Designing a minibinder for a Desulfovermiculus pyridoxamine 5'-phosphate oxidase family protein

Target sequence: MQIQDLPLEPRKREPSGEQEKAFLDRIRSFLGEQRTLILATCQDSVPTCNLMSFAPVPDGFSLVLVTPENSRKSKTLHRNGNVSLLVMDKAALAQDLKNGTAVTLNGRARAVVDQERLDLAEVFIRRNPDLEAFARHDQSTLFRIDIHHLVAVTNFQELTELTIQS

Starting binder: GSSSDSDSRAQKLAQLMAKILIKALQSEEFQQAYDSINKKTFEGAEKLEELNDKVGAKAEEEAIKIMDES

A model of the two together, with the target as the first chain:
């Protein structure tokens, strides 16, 4: 793996107005095309990364994930809901970010219960039908992640950074 | 937010872990393990979670080693 092939000297772009809306729509479309992401959680300044299936939530700028309620991941998220997520298309994955799109999302995770859990389970299952039993199981915890910051890197190593106000 | 210096190191470490994880996901070993899991049951989804956690832990260990050596 070539760690040094991404000179991330960011030319920071902070789009506003119509540019921001167009950018967010593009990111939503991108997220809608992906099925998995890499979730980074952090406890005591030690990050952990895991591959997770996900689904974008139709309202707001949020994602839903599922994990067993007794997992280390669930315990970590309950203690520290701050997360980072990496979503990549096939081109970025295959070519080590030289082509394609990679998006880093920062957000806050919260466990969902009651009707919200039932609704988000349906959202998750629609995108991940082979995980239906997992999503519906009462020993699974669903987390909603509300995104507040993102950085996208595209084919030309153009970096776009946006803080999402809620 | 968090402190920008502490967040910067954690962010760099997470990015390095993600790169290592991506390479691991492309491996024949991972692909065979992933394909062998029955994802239509809760038990199978738990095994998938365990597989993902093991790969993540290995990526974390490797990333920390690389960060400490540079």
């Amino acid at each position: 793996m070539q760690i040094q092939d991404l000179p991330l000297e960011p030319r920071k772009r902070e789009p506003s107005g119509e540019q921001e809306k167009a950018f967010l729509d593009r990111i939503r479309s991108f997220l809608g095309e992906q099925r998995t992401l890499i979730l980074a959680t952090c406890q005591d300044s030690v990050p952990t990364c895991n591959l997770m299936s996900f689904a974008p939530v139709p309202d707001g700028f949020s994602l839903v994930l599922v994990t067993p309620e007794n997992s280390r991941k669930s315990k970590t998220l309950h203690r520290n809901g701050n997360v980072s997520l990496l979503v990549m298309d096939k081109a970025a994955l295959a070519q080590d970010l030289k082509n394609g799109t990679a998006v880093t999302l920062n957000g806050r995770a919260r466990a969902v219960v009651d009707q919200e859990r039932l609704d988000l389970a349906e959202v998750f299952i629609r995108r991940n039908p082979d995980l239906e039993a997992f999503a519906r199981h009462d020993q699974s915890t669903l987390f909603r992640i509300d995104i507040h910051h993102l950085v996208a890197v595209t084919n030309f190593q153009e970096l776009t950074e946006l803080t999402i106000q809620s | 937010g968090s402190s920008s210096d502490s967040d910067s190191r954690a962010q760099k470490l997470a990015q390095l872990m993600a790169k290592i994880l991506i390479k691991a996901l492309q491996s024949e070993e991972f692909q065979q393990a992933y394909d062998s899991i029955n994802k239509k049951t809760f038990e199978g989804a738990e095994k998938l979670e365990e597989l993902n956690d093991k790969v993540g832990a290995k990526a974390e260990e490797e990333a920390i080693k690389i960060m400490d050596e540079s």

All structures and binding outcomes here are computed predictions, and none has been tested experimentally.

Q: The first round makes the binder substitutions L21→G, E46→I and E49→A. L21 rests on target I38, C49 and N50, E46 grazes target P68 and N70, and E49 hydrogen-bonds to target T67 and salt-bridges to K73. Is the variant a predicted upgrade or downgrade?

A: A downgrade, so the starting design remains the incumbent. The variant has no reliable modeled placement, perhaps because it loses both hydrophobic packing and a charge pair.

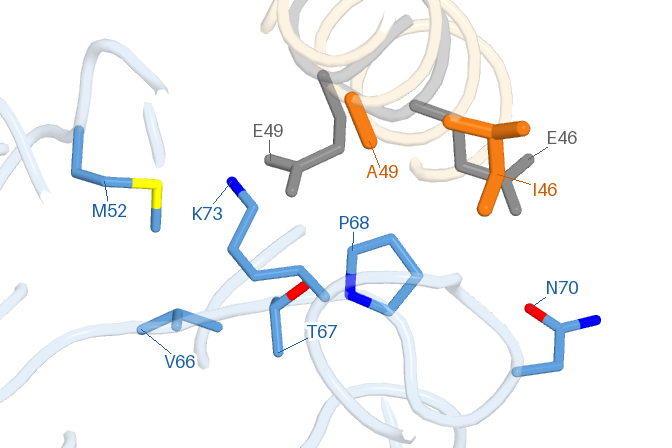
Binder E49→A and E46→I, with old side chains gray, new ones orange, and target residues including T67, P68 and K73 blue. The close-ups each come from a single predicted structure, whose polar contacts are dashed; some don't hold up in repeat predictions, and the text doesn't count them.

Q: Next come L16→Y, F30→H and F42→L. L16 touches target I3, F30 brushes target L51, and F42 lies against target F134, H137 and Q139. Would dropping this variant mean missing a better binder?

A: No, drop it; predicted binding declines. Its position on the target is uncertain, so contacts cannot show which substitution is responsible.

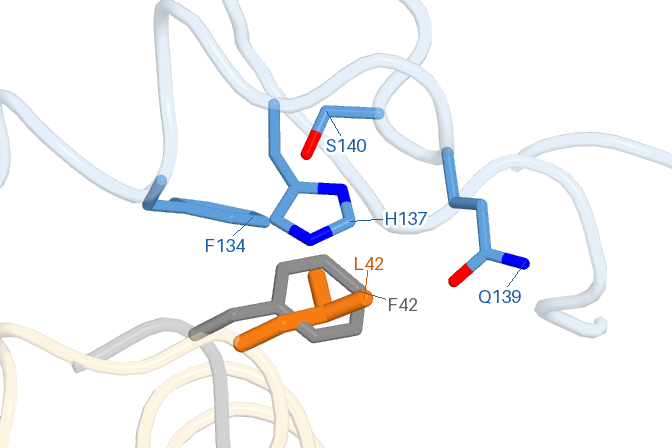
Binder F42→L beside target F134, H137 and Q139.

Q: K19 contacts target L6, I22 sits against target I38, M88 and L93, and E49 pairs with target K73. With K19→L, I22→N and E49→N, does the binder become less sticky?

A: Yes, it is predicted to be less sticky, with no dependable binding arrangement. Asparagine plausibly suits neither site, being too polar for the hydrophobic patch and lacking the charge to complement lysine.

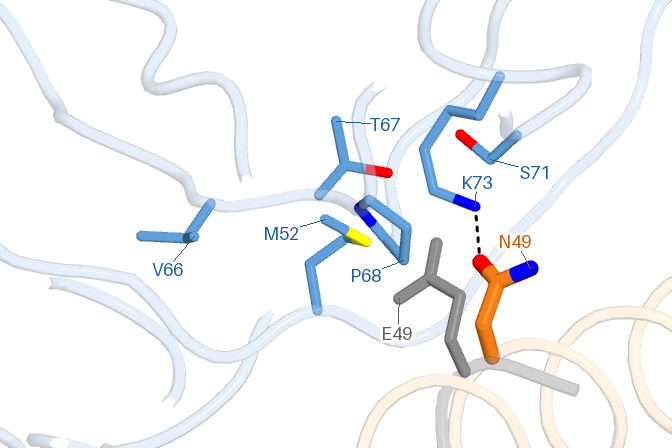
Binder E49→N near target T67, P68 and K73.

Q: Is binding impaired by F42→Q, E46→N and E49→Q? These replace the ring against target F134, a glancing contact with target P68, and the acid facing target K73.

A: Yes, predicted binding is impaired, and the placement is again unresolved. Glutamine keeps glutamate's size without its charge, which hints that binder position 49 needs an acid, although the lost ring may also matter.

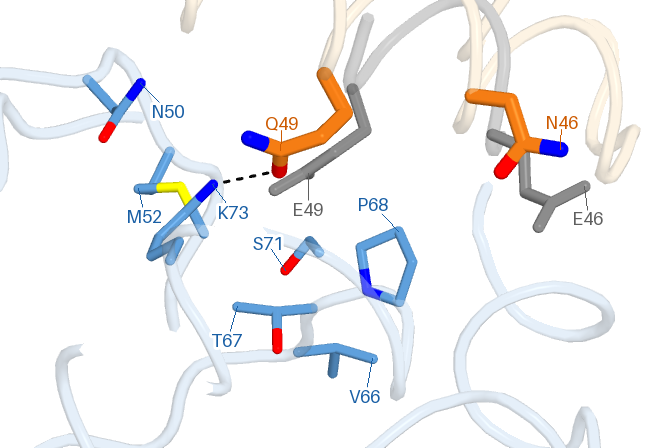
Binder E49→Q and E46→N with target T67, P68 and K73.

Q: A10 has no lasting target contact, M17 lies along target P47, T48 and C49, and Q26 hydrogen-bonds to the backbone of target L93. Is the A10→I, M17→Q and Q26→H variant an upgrade or a downgrade?

A: A large predicted upgrade, and it becomes the incumbent. I10 reaches target C42, S45 and P47, Q17 hydrogen-bonds to the target backbone at P47 and C49, and H26 keeps the bond to target L93 while adding packing. Binder Q11 and A14 also engage the target's N-terminus. The broader interface probably helps, but no single substitution can claim the gain.

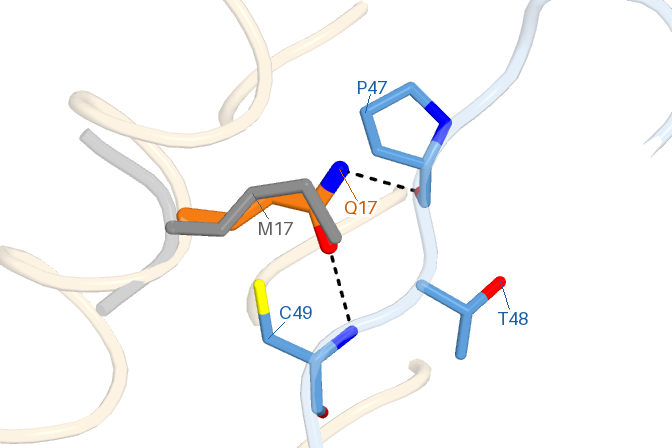
Binder M17→Q alongside target P47, T48 and C49.

Q: This round brings A18→V, E49→D and E60→Q. In the incumbent, A18 skims target I3, E49 engages target T67, P68 and K73, and E60 touches target V46 and hydrogen-bonds to T48. Would discarding the variant mean losing a better binder?

A: Yes, keep it; it is predicted to bind better, and all three substitutions carry forward. V18 nestles against target I3, I38 and C49, D49 retains the hydrogen bond and salt bridge, and Q60 adds a bond to the backbone of target P47. Fuller hydrophobic packing and the added bond may both contribute.

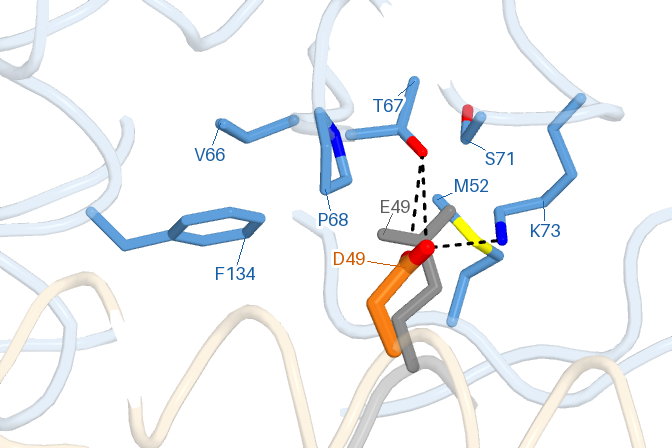
Binder E49→D with target T67, P68 and K73.

Q: Y34 lightly meets target L51, F42 rests on target F134, H137 and Q139, and D53 salt-bridges to target K73. Do Y34→N, F42→Y and D53→S make the binder less sticky?

A: No, it is about equally sticky in the prediction, and the incumbent stays. N34 has no stable contact, Y42 keeps target F134 and H137, and binder S53 hydrogen-bonds to target K73. A retained ring and a replacement polar contact appear sufficient.

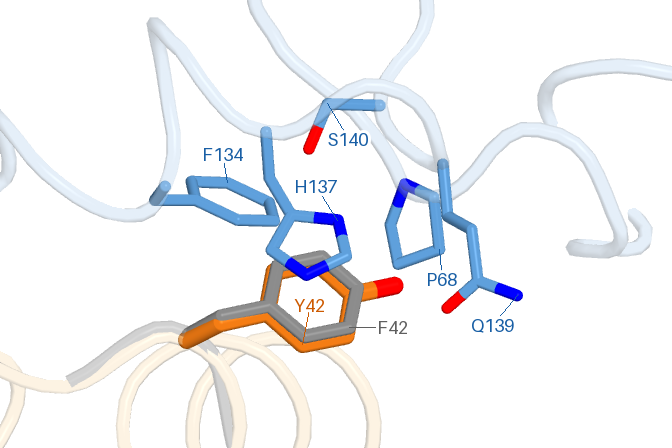
Binder F42→Y among target F134, H137 and Q139.

Q: Is binding impaired by A14→I, E46→F and L48→R? A14 touches target M1 and P47, E46 touches target P68, and L48 has no regular partner on the target.

A: No, predicted binding is preserved, leaving the incumbent in place. I14 meets target A40 and P47, F46 stays on target P68, and R48 hydrogen-bonds to target S53. Binder Q11 loses target M1 and Q2, so gains and losses may cancel.

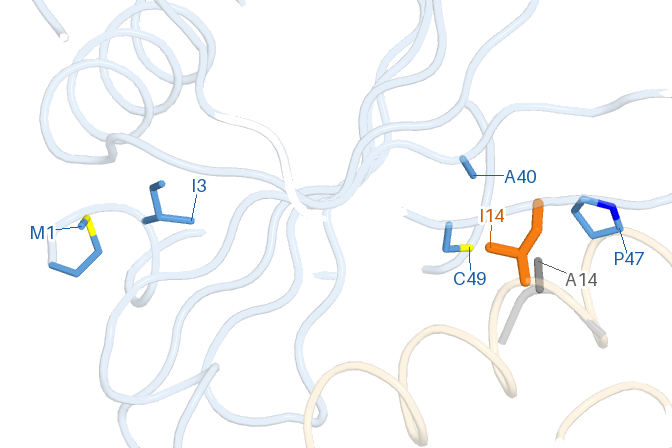
Binder A14→I near target M1, A40 and P47.

Q: Consider K40→N, F42→N and D49→G. K40 leans on target D130, F42 on target F134, H137 and Q139, and D49 bonds with target T67 and K73. Is this an upgrade or a downgrade?

A: A large predicted downgrade, with no trustworthy placement. Losing the ring and the acid together is a likely cause, and glycine may also destabilize the binder's third helix.

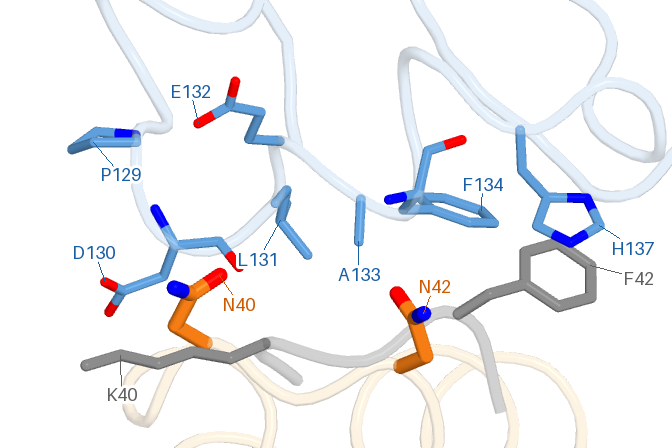
Binder F42→N and K40→N, overlaid on the earlier design's pose, with target D130, F134 and H137.

Q: The next variant carries F42→V, E46→F and K65→A. F42 occupies the patch around target F134, E46 adjoins target P68, and K65 makes no consistent contact. Would leaving it out mean missing a better binder?

A: No, it is expected to bind about the same, and the incumbent holds. V42 touches target A133 and H137, while F46 spreads over target P68, F134 and Q139. The new ring may compensate by covering surface that the old one vacates.

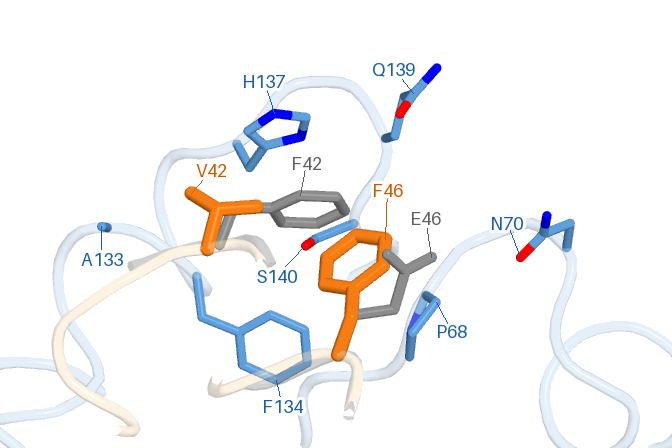
Binder F42→V and E46→F with target P68, A133, F134, H137 and Q139.

Q: A14 contacts target M1 and P47, K39 in the binder's loop lies on target D130 and L131, and D53 pairs with target K73. With A14→I, K39→R and D53→E, is the binder less sticky?

A: No, modeled stickiness is similar, and nothing carries forward. R39 salt-bridges to target D130, and E53 keeps its charge pair while bonding to the target backbone at R72 and K73. I14 reaches target A40, but contacts with the target's N-terminus fall away, possibly offsetting these additions.

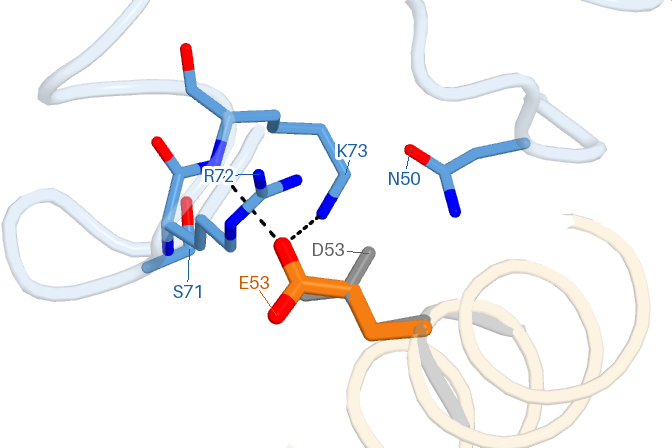
Binder D53→E beside target R72 and K73.

Q: Is binding impaired by I10→A, Q17→E and D49→E? I10 covers target C42, S45 and P47, Q17 bonds to the target backbone at P47 and C49, and D49 pairs with target K73.

A: No, computed binding is preserved, and the incumbent remains. A10 makes only faint contact, E17 packs without the backbone bonds, and E49 keeps the salt bridge. Either acid seems to serve at position 49, but the contacts do not explain why the other losses cost so little.

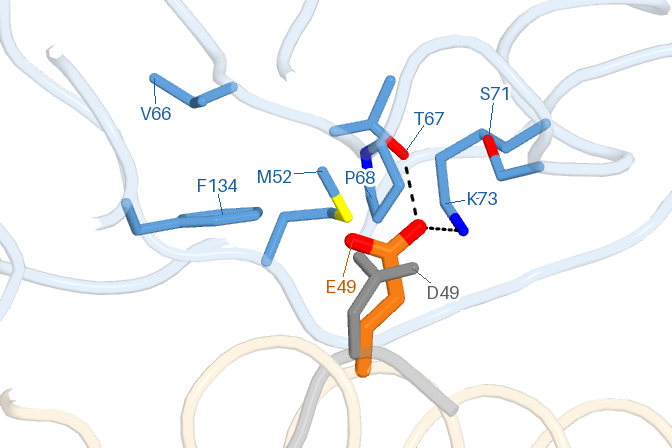
Binder D49→E near target T67, P68 and K73.

Q: I22 fits against target I38, M88 and L93, K39 against target D130 and L131, and E46 against target P68. Is the I22→W, K39→R and E46→F variant an upgrade or a downgrade?

A: A predicted downgrade. W22 retains only target L93, R39 pairs with target D130 but approaches the like-charged target R35, and binder Q11 loses its contacts. K39→R and E46→F each appear in earlier neutral variants, so suspicion falls on tryptophan, which may be too bulky for this patch.

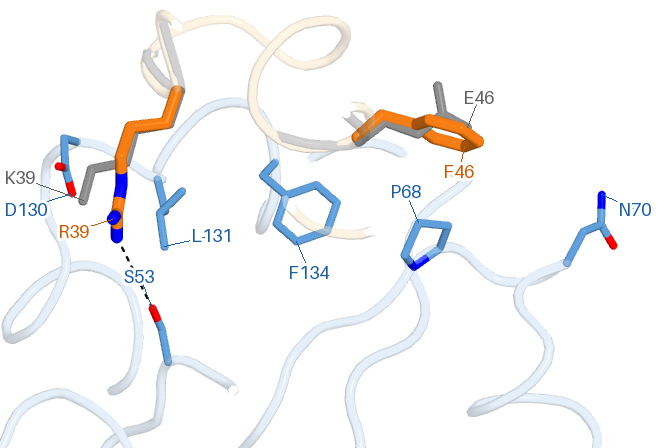
Binder K39→R and E46→F with target S53, P68, D130 and L131.

Q: Now take I10→Q, K39→H and E46→Y. I10 meets target C42, S45 and P47, K39 meets target D130 and L131, and E46 meets target P68. Would dropping this variant forfeit a better binder?

A: No, predicted binding is about level with the incumbent, which stays. Q10 lies against target M1, C42 and P47, H39 scarcely reaches the old partners, and Y46 adds a hydrogen bond to target N70. These positions seem to accept varied chemistry.

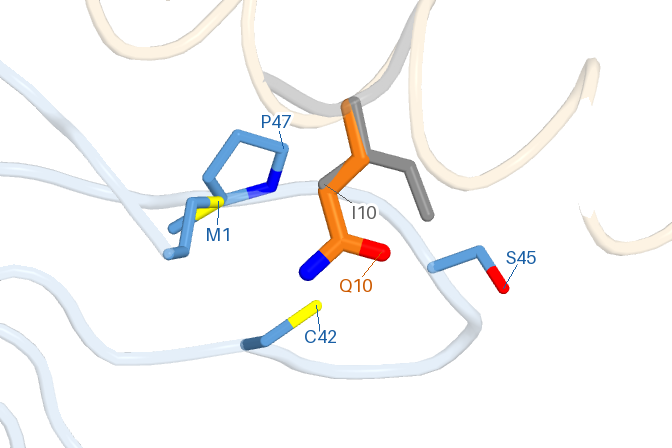
Binder I10→Q among target M1, C42, S45 and P47.

Q: Q17 bonds to the target backbone at P47 and C49, F30 grazes target L51, and A45 sits against target F134. Do Q17→Y, F30→Y and A45→E make the binder less sticky?

A: Yes, it is predicted to be far less sticky. Y17 keeps only target C49, binder I10 loses target S45 and P47, and E45 lies against target L131 and F134. A charge on that hydrophobic surface may be costly, as may tyrosine's bulk at position 17.

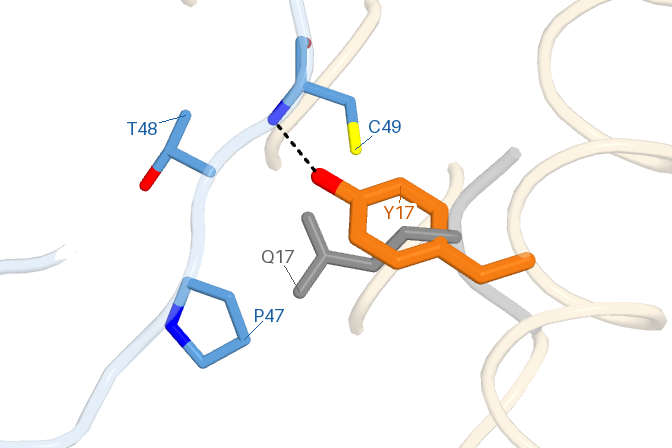
Binder Q17→Y alongside target P47, T48 and C49.

Q: Is binding impaired by V18→I, A45→I and G56→M? V18 contacts target I3, I38 and C49, A45 contacts target F134, and G56 just brushes target C49.

A: Yes, predicted binding is severely impaired. I18 trades target I3 for L86, I45 stays on target F134, and M56 reaches target C49 and N50, while binder Q11 loses the target's N-terminus. Enlarging three side chains may crowd an already close fit, though their individual effects cannot be separated.

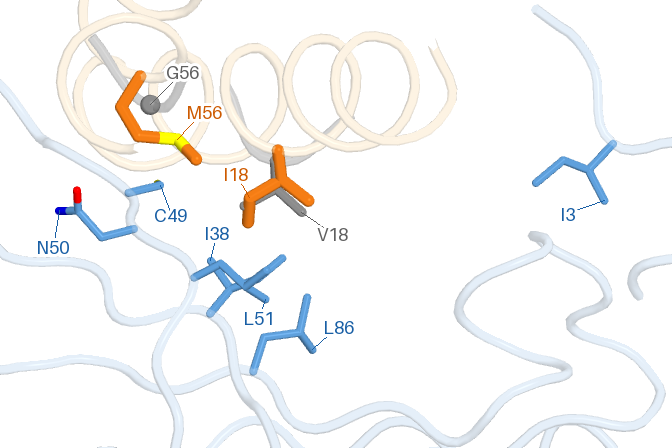
Binder V18→I and G56→M with target I3, I38, C49, N50 and L86.

The best design overall comes from round six and carries A10→I, M17→Q, A18→V, Q26→H, E49→D and E60→Q. It is predicted to bind far better than the starting design, with a confidently modeled interface.

Final binder: GSSSDSDSRIQKLAQLQVKILIKALHSEEFQQAYDSINKKTFEGAEKLDELNDKVGAKAQEEAIKIMDES

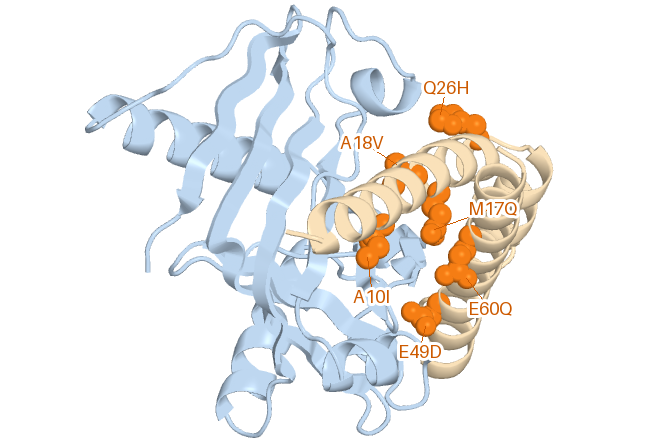
The final complex, with the target pale blue, the binder pale orange, and side chains that differ from the start as orange spheres.

On the binder's first helix, the predictions favor moderately sized hydrophobic residues: V18, L21, I22 and L25 cover target I38, C49, L51, M88 and L93. Binder Q17 and Q60 bond to the target backbone around P47, although glutamate also appears acceptable at 17. On the third helix, the predictions favor aspartate or glutamate at 49 facing target K73, a small residue at 45, and an aromatic ring against target F134, supplied from position 42 or possibly 46. Binder positions 10, 39, 46 and 53 look permissive.

The predictions disfavor variants that remove the acid at binder position 49, put glycine at 21, place asparagine or tryptophan at 22, put an amide side chain at 42, or enlarge 45 alongside bulkier residues at 17 or 56. Because every round changes several residues together, these preferences for individual positions remain inferences.